Side-chain choices for a minibinder against a mussel B box protein

This site on a B box-type domain-containing protein from Mytilus coruscus is mostly a long helical surface where greasy and charged side chains sit side by side. A binder has to cover the nonpolar parts while leaving the polar groups with either water or a partner. Structures and outcomes here were all computed, not measured, with each effect reflecting how a predicted interface was rated.

Target sequence: MDEQVNMSKERNQDQDQSDIGAQDVVGKKLAIHRCSIHPSSDLSIFCRECNKLICPVCLTQEHQQHMMCDVETIHHEKLTILANKDHTITNEFIPFFTEENSKLDKILVTHQEHCEKMKLIIEEQDRKLKEEITKQTNALLQTFDNYLHTTINEEIKTENPNLRTNYLF

Starting binder, 66 residues with two helices: MLEELLKKVKFRAGEIDNFLELMKKYAGDPSDKQIDMVLRAKAIITETLEEMLPYRPINRKINGEN

Backbone model:
Amino acid sequence: MDEQVNMSKERNQDQDQSDIGAQDVVGKKLAIHRCSIHPSSDLSIFCRECNKLICPVCLTQEHQQHMMCDVETIHHEKLTILANKDHTITNEFIPFFTEENSKLDKILVTHQEHCEKMKLIIEEQDRKLKEEITKQTNALLQTFDNYLHTTINEEIKTENPNLRTNYLF
Amino acid sequence: MLEELLKKVKFRAGEIDNFLELMKKYAGDPSDKQIDMVLRAKAIITETLEEMLPYRPINRKINGEN
Repeated sequence: MDEQVNMSKERNQDQDQSDIGAQDVVGKKLAIHRCSIHPSSDLSIFCRECNKLICPVCLTQEHQQHMMCDVETIHHEKLTILANKDHTITNEFIPFFTEENSKLDKILVTHQEHCEKMKLIIEEQDRKLKEEITKQTNALLQTFDNYLHTTINEEIKTENPNLRTNYLF
Repeated sequence: MLEELLKKVKFRAGEIDNFLELMKKYAGDPSDKQIDMVLRAKAIITETLEEMLPYRPINRKINGEN
């Protein structure tokens, strides 16, 4: 199966194969669709009251007395409206949220850095306190052992007078 | 213009949905101005998409379905 059938290069082009010849497409070719209710008629009219494109047959049947304009007019109006919205988005909203997101990113980075510094300080304090507790505990145990040895020696001297005289010298 | 505008609208909608949540989580309660700008931005995005609808059904479908 061959894709050369797609050699539709030349999408031919606005050569007046279309019914838009009277407008002489100035910007870009507007695609003109056929009416789904009246397949032989093009959607060439915009009904402002129904906010939709209609064909001339639809106009005479359901849209009498409605405000209307041709497709080129509504196209231009829609483009102007969209350009104004684009201007507001580009010049008001995008700069605002870009600046606010930048401020938020700085807050997050600063917060993360501060939290990491505090974590390191807490960990170092924990290490120092445990080391000091161990040091003091060992000193107390040593003092107690020394006291026991001294007390045991005094008990021996008191209960064995002969041994104390001979060995104290 | 339209394609570029559509890209702007789709890209920014994602950022705006997340903005107030991140502000509350890391920077405190959003200000009245920040809330107002979020609501206005959501409205203009919706309005922009709605203005584009009449172009979409007619132009692209014919070229793609015929």

Each candidate was made from the current lead, meaning the best design up to that point. All substitutions were in the binder.

The first candidate was L22K/R40L/I62L. Binder L22 in helix 1 rested on target L104. In helix 2, R40 paired with target E92 and lay against F93, while I62 touched target H33. In silico, the trio lowered affinity sharply, and no reliable binding pose emerged. Putting a charge against a leucine or removing a salt bridge could have hurt, but the effects could not be separated.

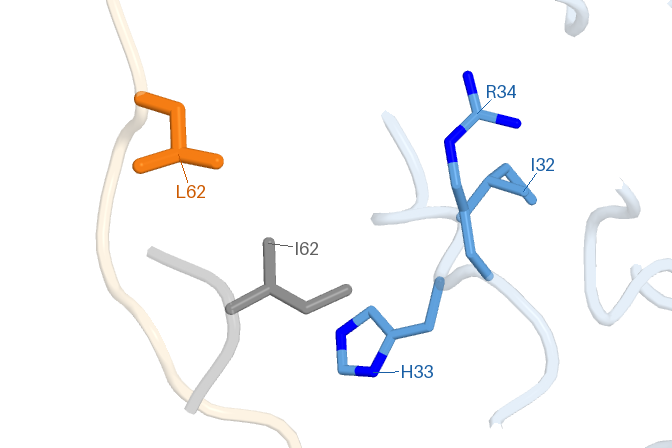
I62L near target I32, H33 and R34, with the variant laid onto the earlier pose, the old side chain gray, the new one orange and target residues blue. The close-ups each come from a single predicted structure, whose polar contacts are dashed; the discussion ignores those that don't recur across predictions.

Y26K changed a helix 1 tyrosine that leaned on target L108. Against the target, this variant was predicted to perform far worse than the current lead. The lysine reached target L104 and L108 and formed a salt bridge with D105, which looked favorable locally. However, the binder moved, separating its L5, A41 and I44 from target D86, F97 and T88, respectively. Those distant losses may have outweighed the gain.

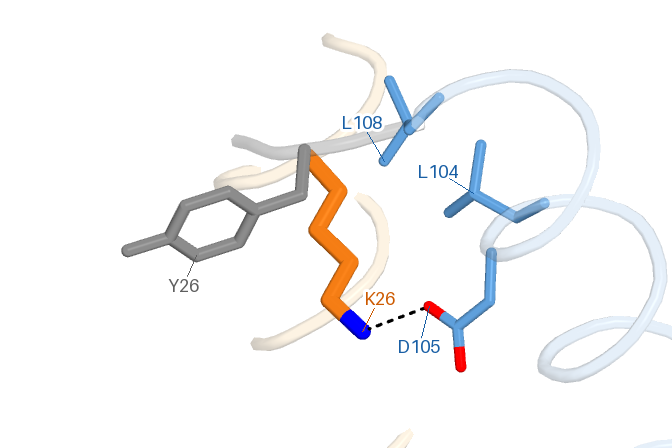
Y26K beside target L104, D105 and L108, with the old binder laid onto the new pose.

R40L/T48S/Y55I altered helix 2, where R40 paired with target E92, T48 grazed target L82, K85 and I89, and Y55 hydrogen-bonded to target H75 while lying against K78. The modelled grip on the target loosened. L40 kept target F93 but lost the salt bridge, and S48 made only faint contact. I55 traded hydrogen bonding for packing against target F46, I74, H75 and K78. The lost polar interactions were a possible cause, though no single substitution could be blamed.

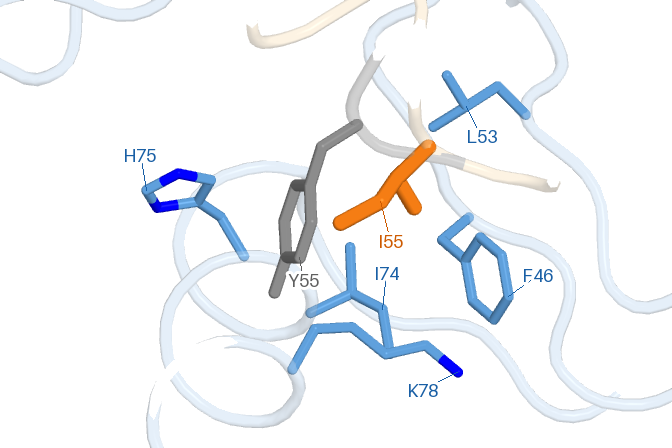
Y55I among target F46, L53, I74, H75 and K78, with the old binder laid onto the new pose.

D29K/A41G/Y55F involved a loop aspartate with no stable partner, an alanine tucked against target F93 and F97, and the tyrosine bonded to target H75. With these in place, predicted binding stayed level. G41 only brushed target F93, and F55, lacking the hydroxyl, kept just target K78. Binder F19 gained target L104, which may have offset some of the losses.

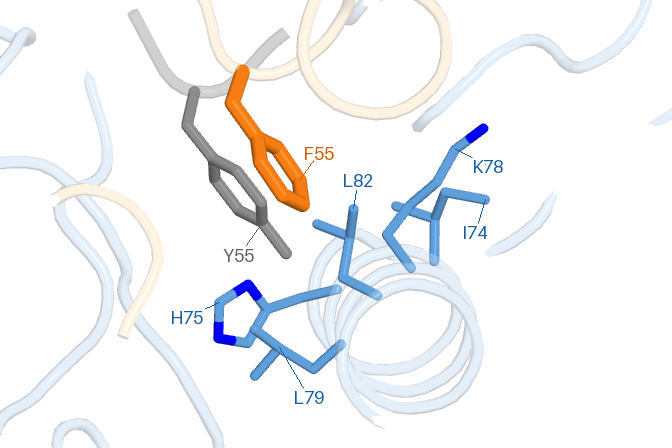
Y55F with target I74, H75, K78, L79 and L82.

E47A replaced the helix 2 glutamate that formed a salt bridge with target K85. It was worth a look because, on its own, it impaired computed binding. Alanine scarcely reached the lysine, suggesting that a polar partner for target K85 was useful.

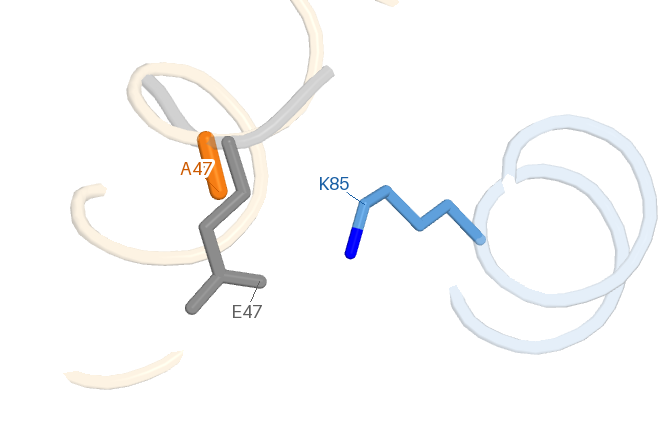
E47A opposite target K85.

E51K reversed a charge one turn farther along, where glutamate paired with target K78 and also lay against I81 and L82. For this variant, the predicted strength of binding shrank greatly. K51 held no stable contact, and binder I58 lost target L53. Repulsion from target K78 and nearby K85 probably turned the lysine away, sacrificing the packing along with the salt bridge.

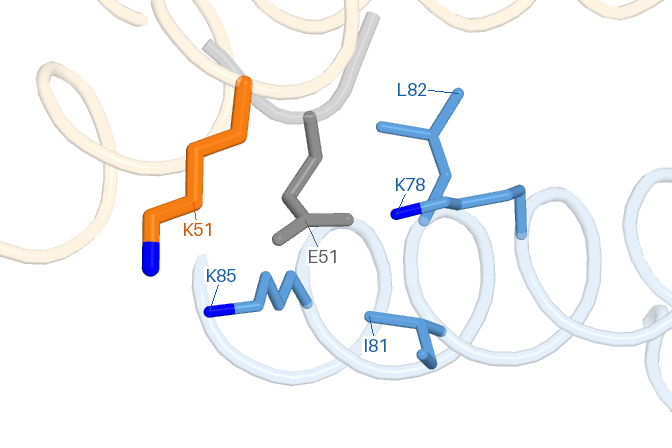
E51K with target K78, I81, L82 and K85.

R12L replaced a helix 1 arginine that touched target I94. In silico, it raised affinity for the target. Leucine settled among target I89, F93, I94 and F97, a nonpolar patch that probably suited a compact hydrocarbon better than a long charged chain. As the pose adjusted, binder F11 met target I94 and binder E15 hydrogen-bonded to target T98 and N101, although some peripheral contacts disappeared. R12L became the current lead and was carried forward.

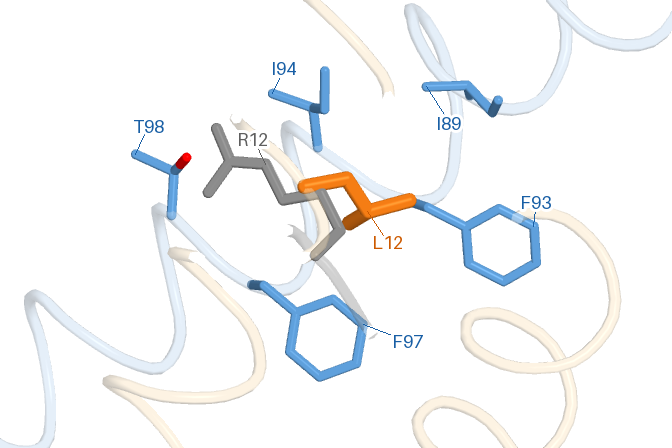
R12L with target I89, F93, I94, F97 and T98.

Y26K was then tried on this background, where the tyrosine lay against target L104 and I107. The variant was predicted to perform on par with the current lead. Lysine kept only target L104. Since the same substitution had been very costly before R12L, its effect apparently depended on how the rest of the binder was seated.

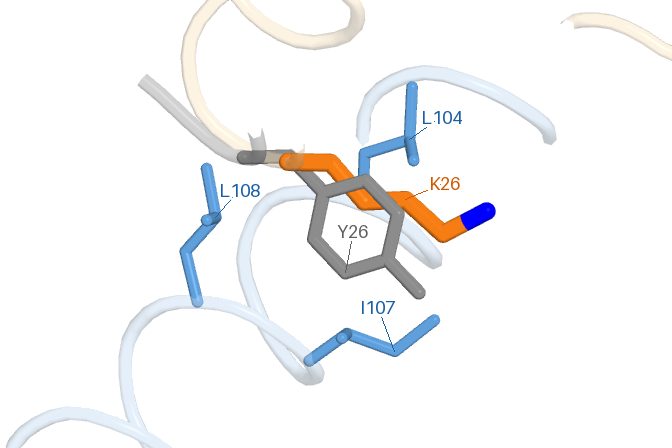
Y26K near target L104, I107 and L108.

Y26W put a larger ring in place of that same tyrosine on target L104 and I107. The computed grip neither tightened nor loosened. Tryptophan kept both neighbors and added target L108, so extra coverage at this end of the interface seemed to be worth little.

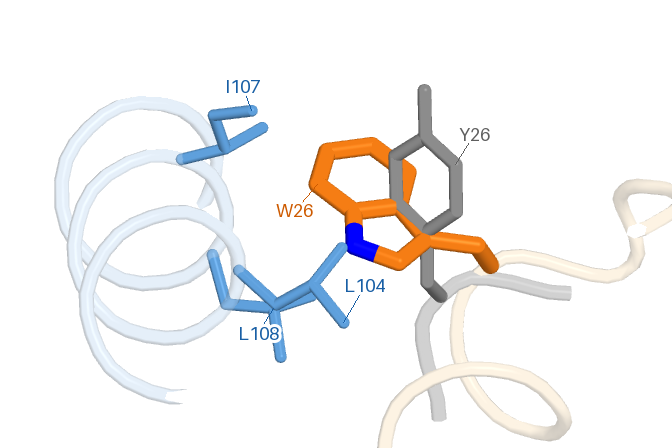
Y26W near target L104, I107 and L108.

Y26K/R40E/Y55F changed that tyrosine again, together with the arginine paired to target E92 and Y55, which now rested on target F46 and K78. With all three in place, modelled binding held steady. K26 touched target L104, and F55 met target L30, K78 and L82. E40 stayed on target F93 despite sitting near the like charge of E92. The salt bridge at position 40 therefore looked dispensable in this setting.

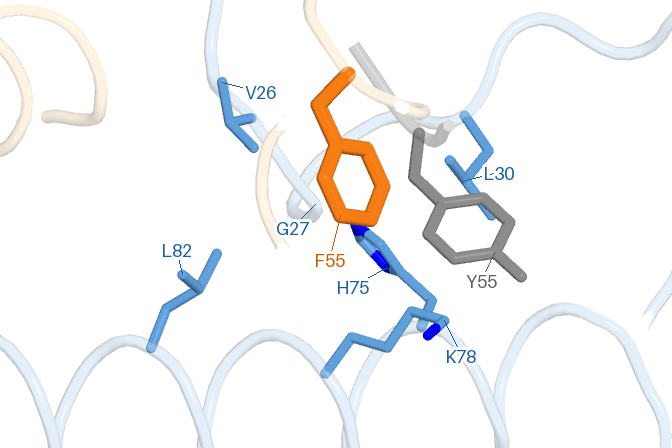
Y55F with target V26, G27, L30, H75, K78 and L82, with the old binder laid onto the new pose.

Q34N shortened the helix 2 glutamine that hydrogen-bonded to target E100. This small change deserved attention because it severely impaired predicted binding. The complex could not be placed with confidence, leaving no new contacts to interpret. Asparagine has the same amide on a chain one methylene shorter, so inadequate reach was a plausible but unconfirmed explanation.

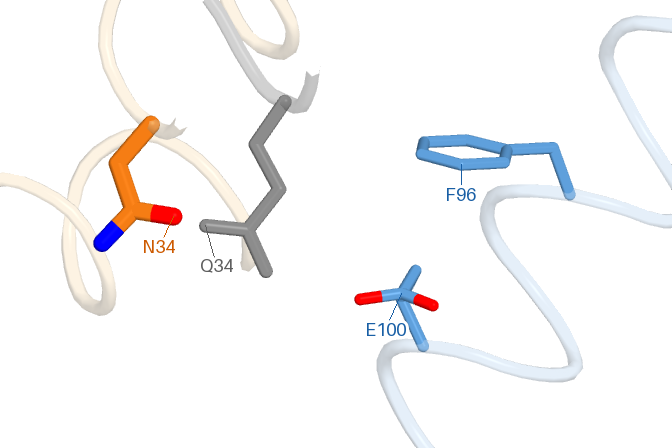
Q34N near target F96 and E100, with the variant laid onto the earlier pose.

E15D/E47Q/L53I changed the glutamate bonded to target T98 and N101, the glutamate paired with target K85, and a binder leucine with no lasting target contact. The expected strength of binding persisted. D15 still bonded to target T98, kept a backbone hydrogen bond with N101 and touched F97, while I53 remained uninvolved. Q47 hydrogen-bonded to target K85. Read alongside E47A, this suggested that a neutral polar partner could be enough for that lysine.

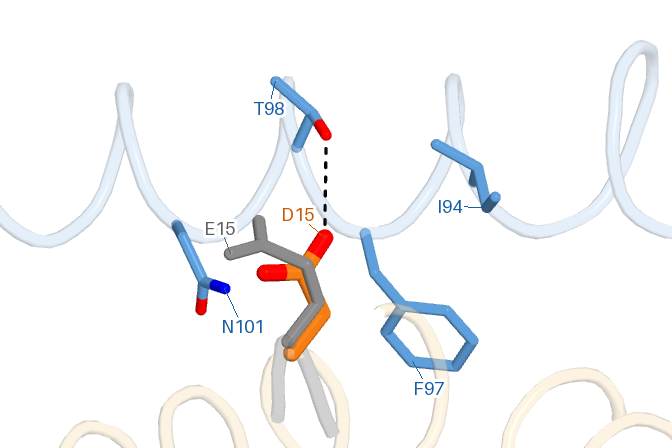
E15D with target I94, F97, T98 and N101.

Y55F, this time alone, removed the hydroxyl from the ring lying on target F46 and K78. In silico, it did not alter affinity appreciably. Phenylalanine retained those neighbors and added target L53 and I74. The tyrosine had no hydrogen bond to the target in this lead, so there was probably little to lose.

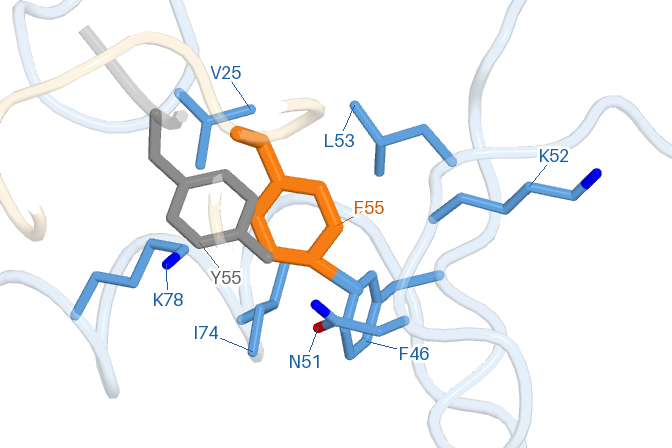
Y55F among target F46, N51, L53, I74 and K78.

A27S changed a binder loop alanine that had no regular contact with the target. The variant performed about as well as the current lead in the prediction. Serine found no partner either, as might be expected outside the interface.

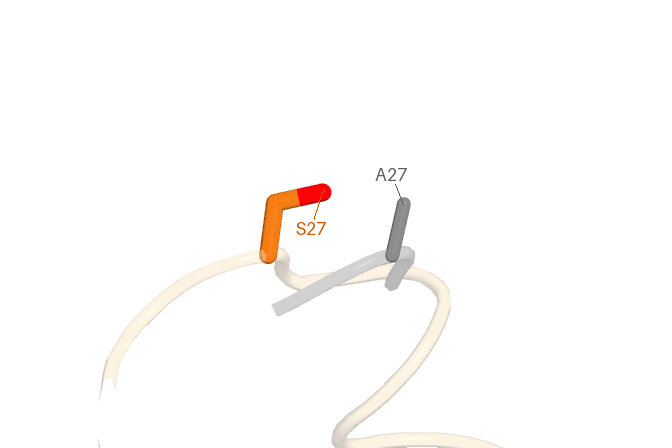
A27S, with no target residue close enough to be drawn.

K8H/I44W/E51I spanned both helices. K8 paired with target D86 and hydrogen-bonded to T90, I44 sat among target K85, T88, I89 and F93, and E51 paired with target K78. The predicted grip was essentially unchanged. H8 bonded to target D86 and touched T90, while W44 kept its neighbors and added a hydrogen bond to the backbone of target K85. I51 lost the salt bridge but, unlike the earlier lysine, stayed against target K78 and L82. Packing may have sufficed there, or gains and losses may have cancelled.

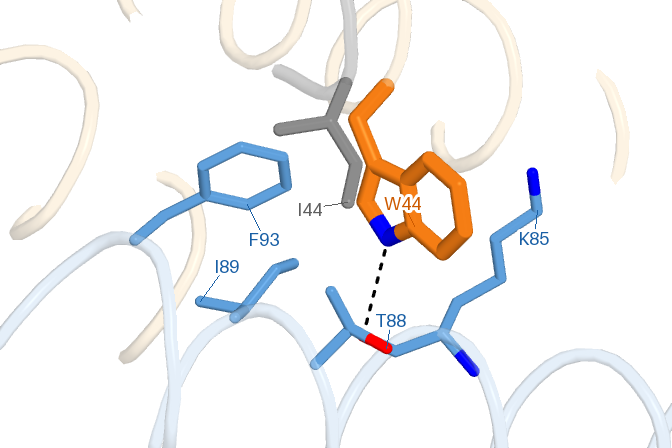
I44W with target K85, T88, I89 and F93.

N18E/P54V/I62Y changed a helix 1 asparagine touching target N101 and two helix 2 residues that had no steady partners in the current lead. With these in place, predicted binding rose. E18 stayed on target N101, V54 met target F46 and N51, and Y62 lay against target E72 and H75 while hydrogen-bonding to H76. Binder Y55 left target F46 and regained its hydrogen bond to H75. The added contacts probably helped, and removing a proline may have steadied the helix, but credit belonged to the set. All three joined R12L in the current lead.

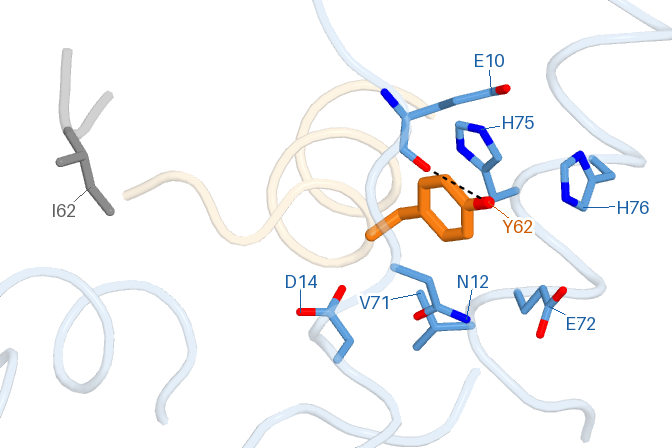
I62Y near target V71, E72, H75 and H76, with the old binder laid onto the new pose.

E18S/N59E/G64Y replaced the glutamate on target N101, a helix 2 asparagine skimming target H75, and a loop glycine just within reach of target K29 and H33. For this variant, the computed strength of binding remained about the same. Y64 lay against target L30 and H33, while S18 and E59 only grazed their neighbors. Binder E65 also came close to the like charge of target D42, which may have helped cancel any benefit from the ring.

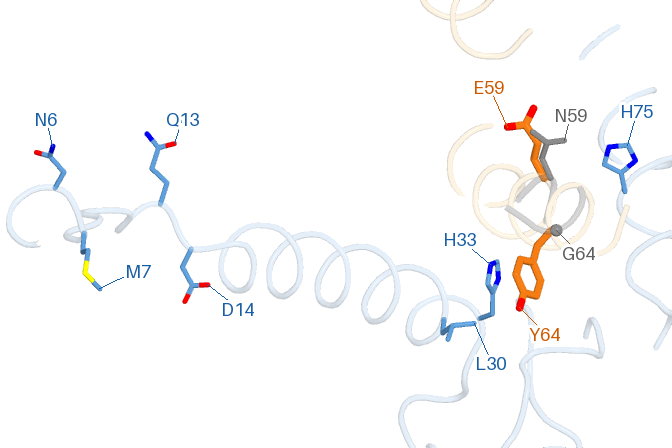
G64Y and N59E with target residues including L30, H33 and H75.

Y55F/R56K/N59D altered the tyrosine that bonded to target H75 and touched K78, L79 and L82, an arginine without a stable partner, and the asparagine skimming target H75. In silico, the combination left affinity about where it was. F55 kept the packing but lost the hydrogen bond, D59 formed its own to target H75, and K56 stayed uninvolved. One polar contact may simply have replaced another.

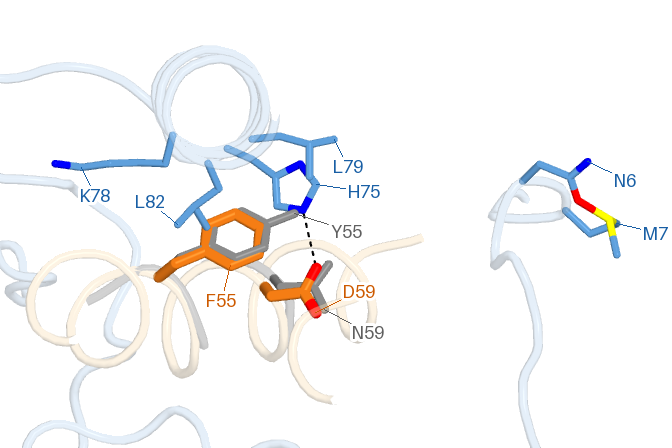
Y55F and N59D with target residues including H75, K78, L79 and L82.

The best design overall carried R12L/N18E/P54V/I62Y. It was predicted to bind far better than the starting binder, and its interface was modelled with confidence.

Final sequence: MLEELLKKVKFLAGEIDEFLELMKKYAGDPSDKQIDMVLRAKAIITETLEEMLVYRPINRKYNGEN

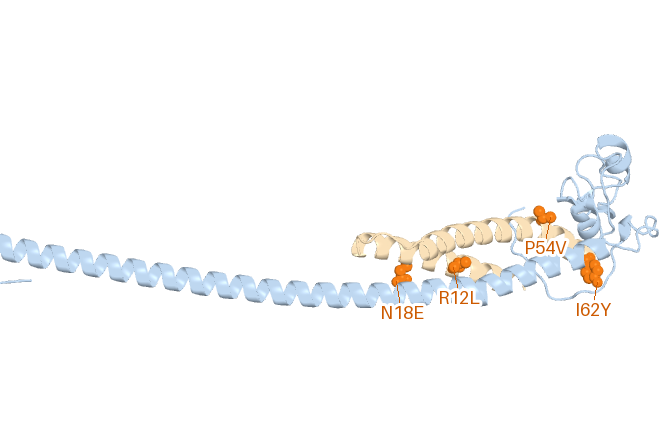
The whole final complex, with the target pale blue, the binder pale orange and the side chains changed by R12L/N18E/P54V/I62Y as orange spheres.

Taken together, the predictions favored nonpolar coverage of target I89, F93, I94 and F97. Leucine at binder position 12 gave the only gain traceable to a single substitution, and binder I16, F19, M37, V38, A41 and I44 surrounded the same patch. They also favored V54 and Y62, introduced together with E18, which extended the contacts of helix 2 over target F46, N51, E72, H75 and H76. Either tyrosine or phenylalanine served at binder position 55.

Around that core, the predictions favored glutamine at binder position 34 for target E100, and glutamate or glutamine at 47 for target K85. Position 51 suited a side chain that stayed against target K78 and L82, whether glutamate or, in one combination, isoleucine. The changes to avoid were shortening Q34, trimming E47 to alanine and placing lysine at 51, and both combinations containing R40L also fared badly. Extra bulk at binder position 26 brought no predicted benefit, and lysine there was tolerated only once L12 was in place.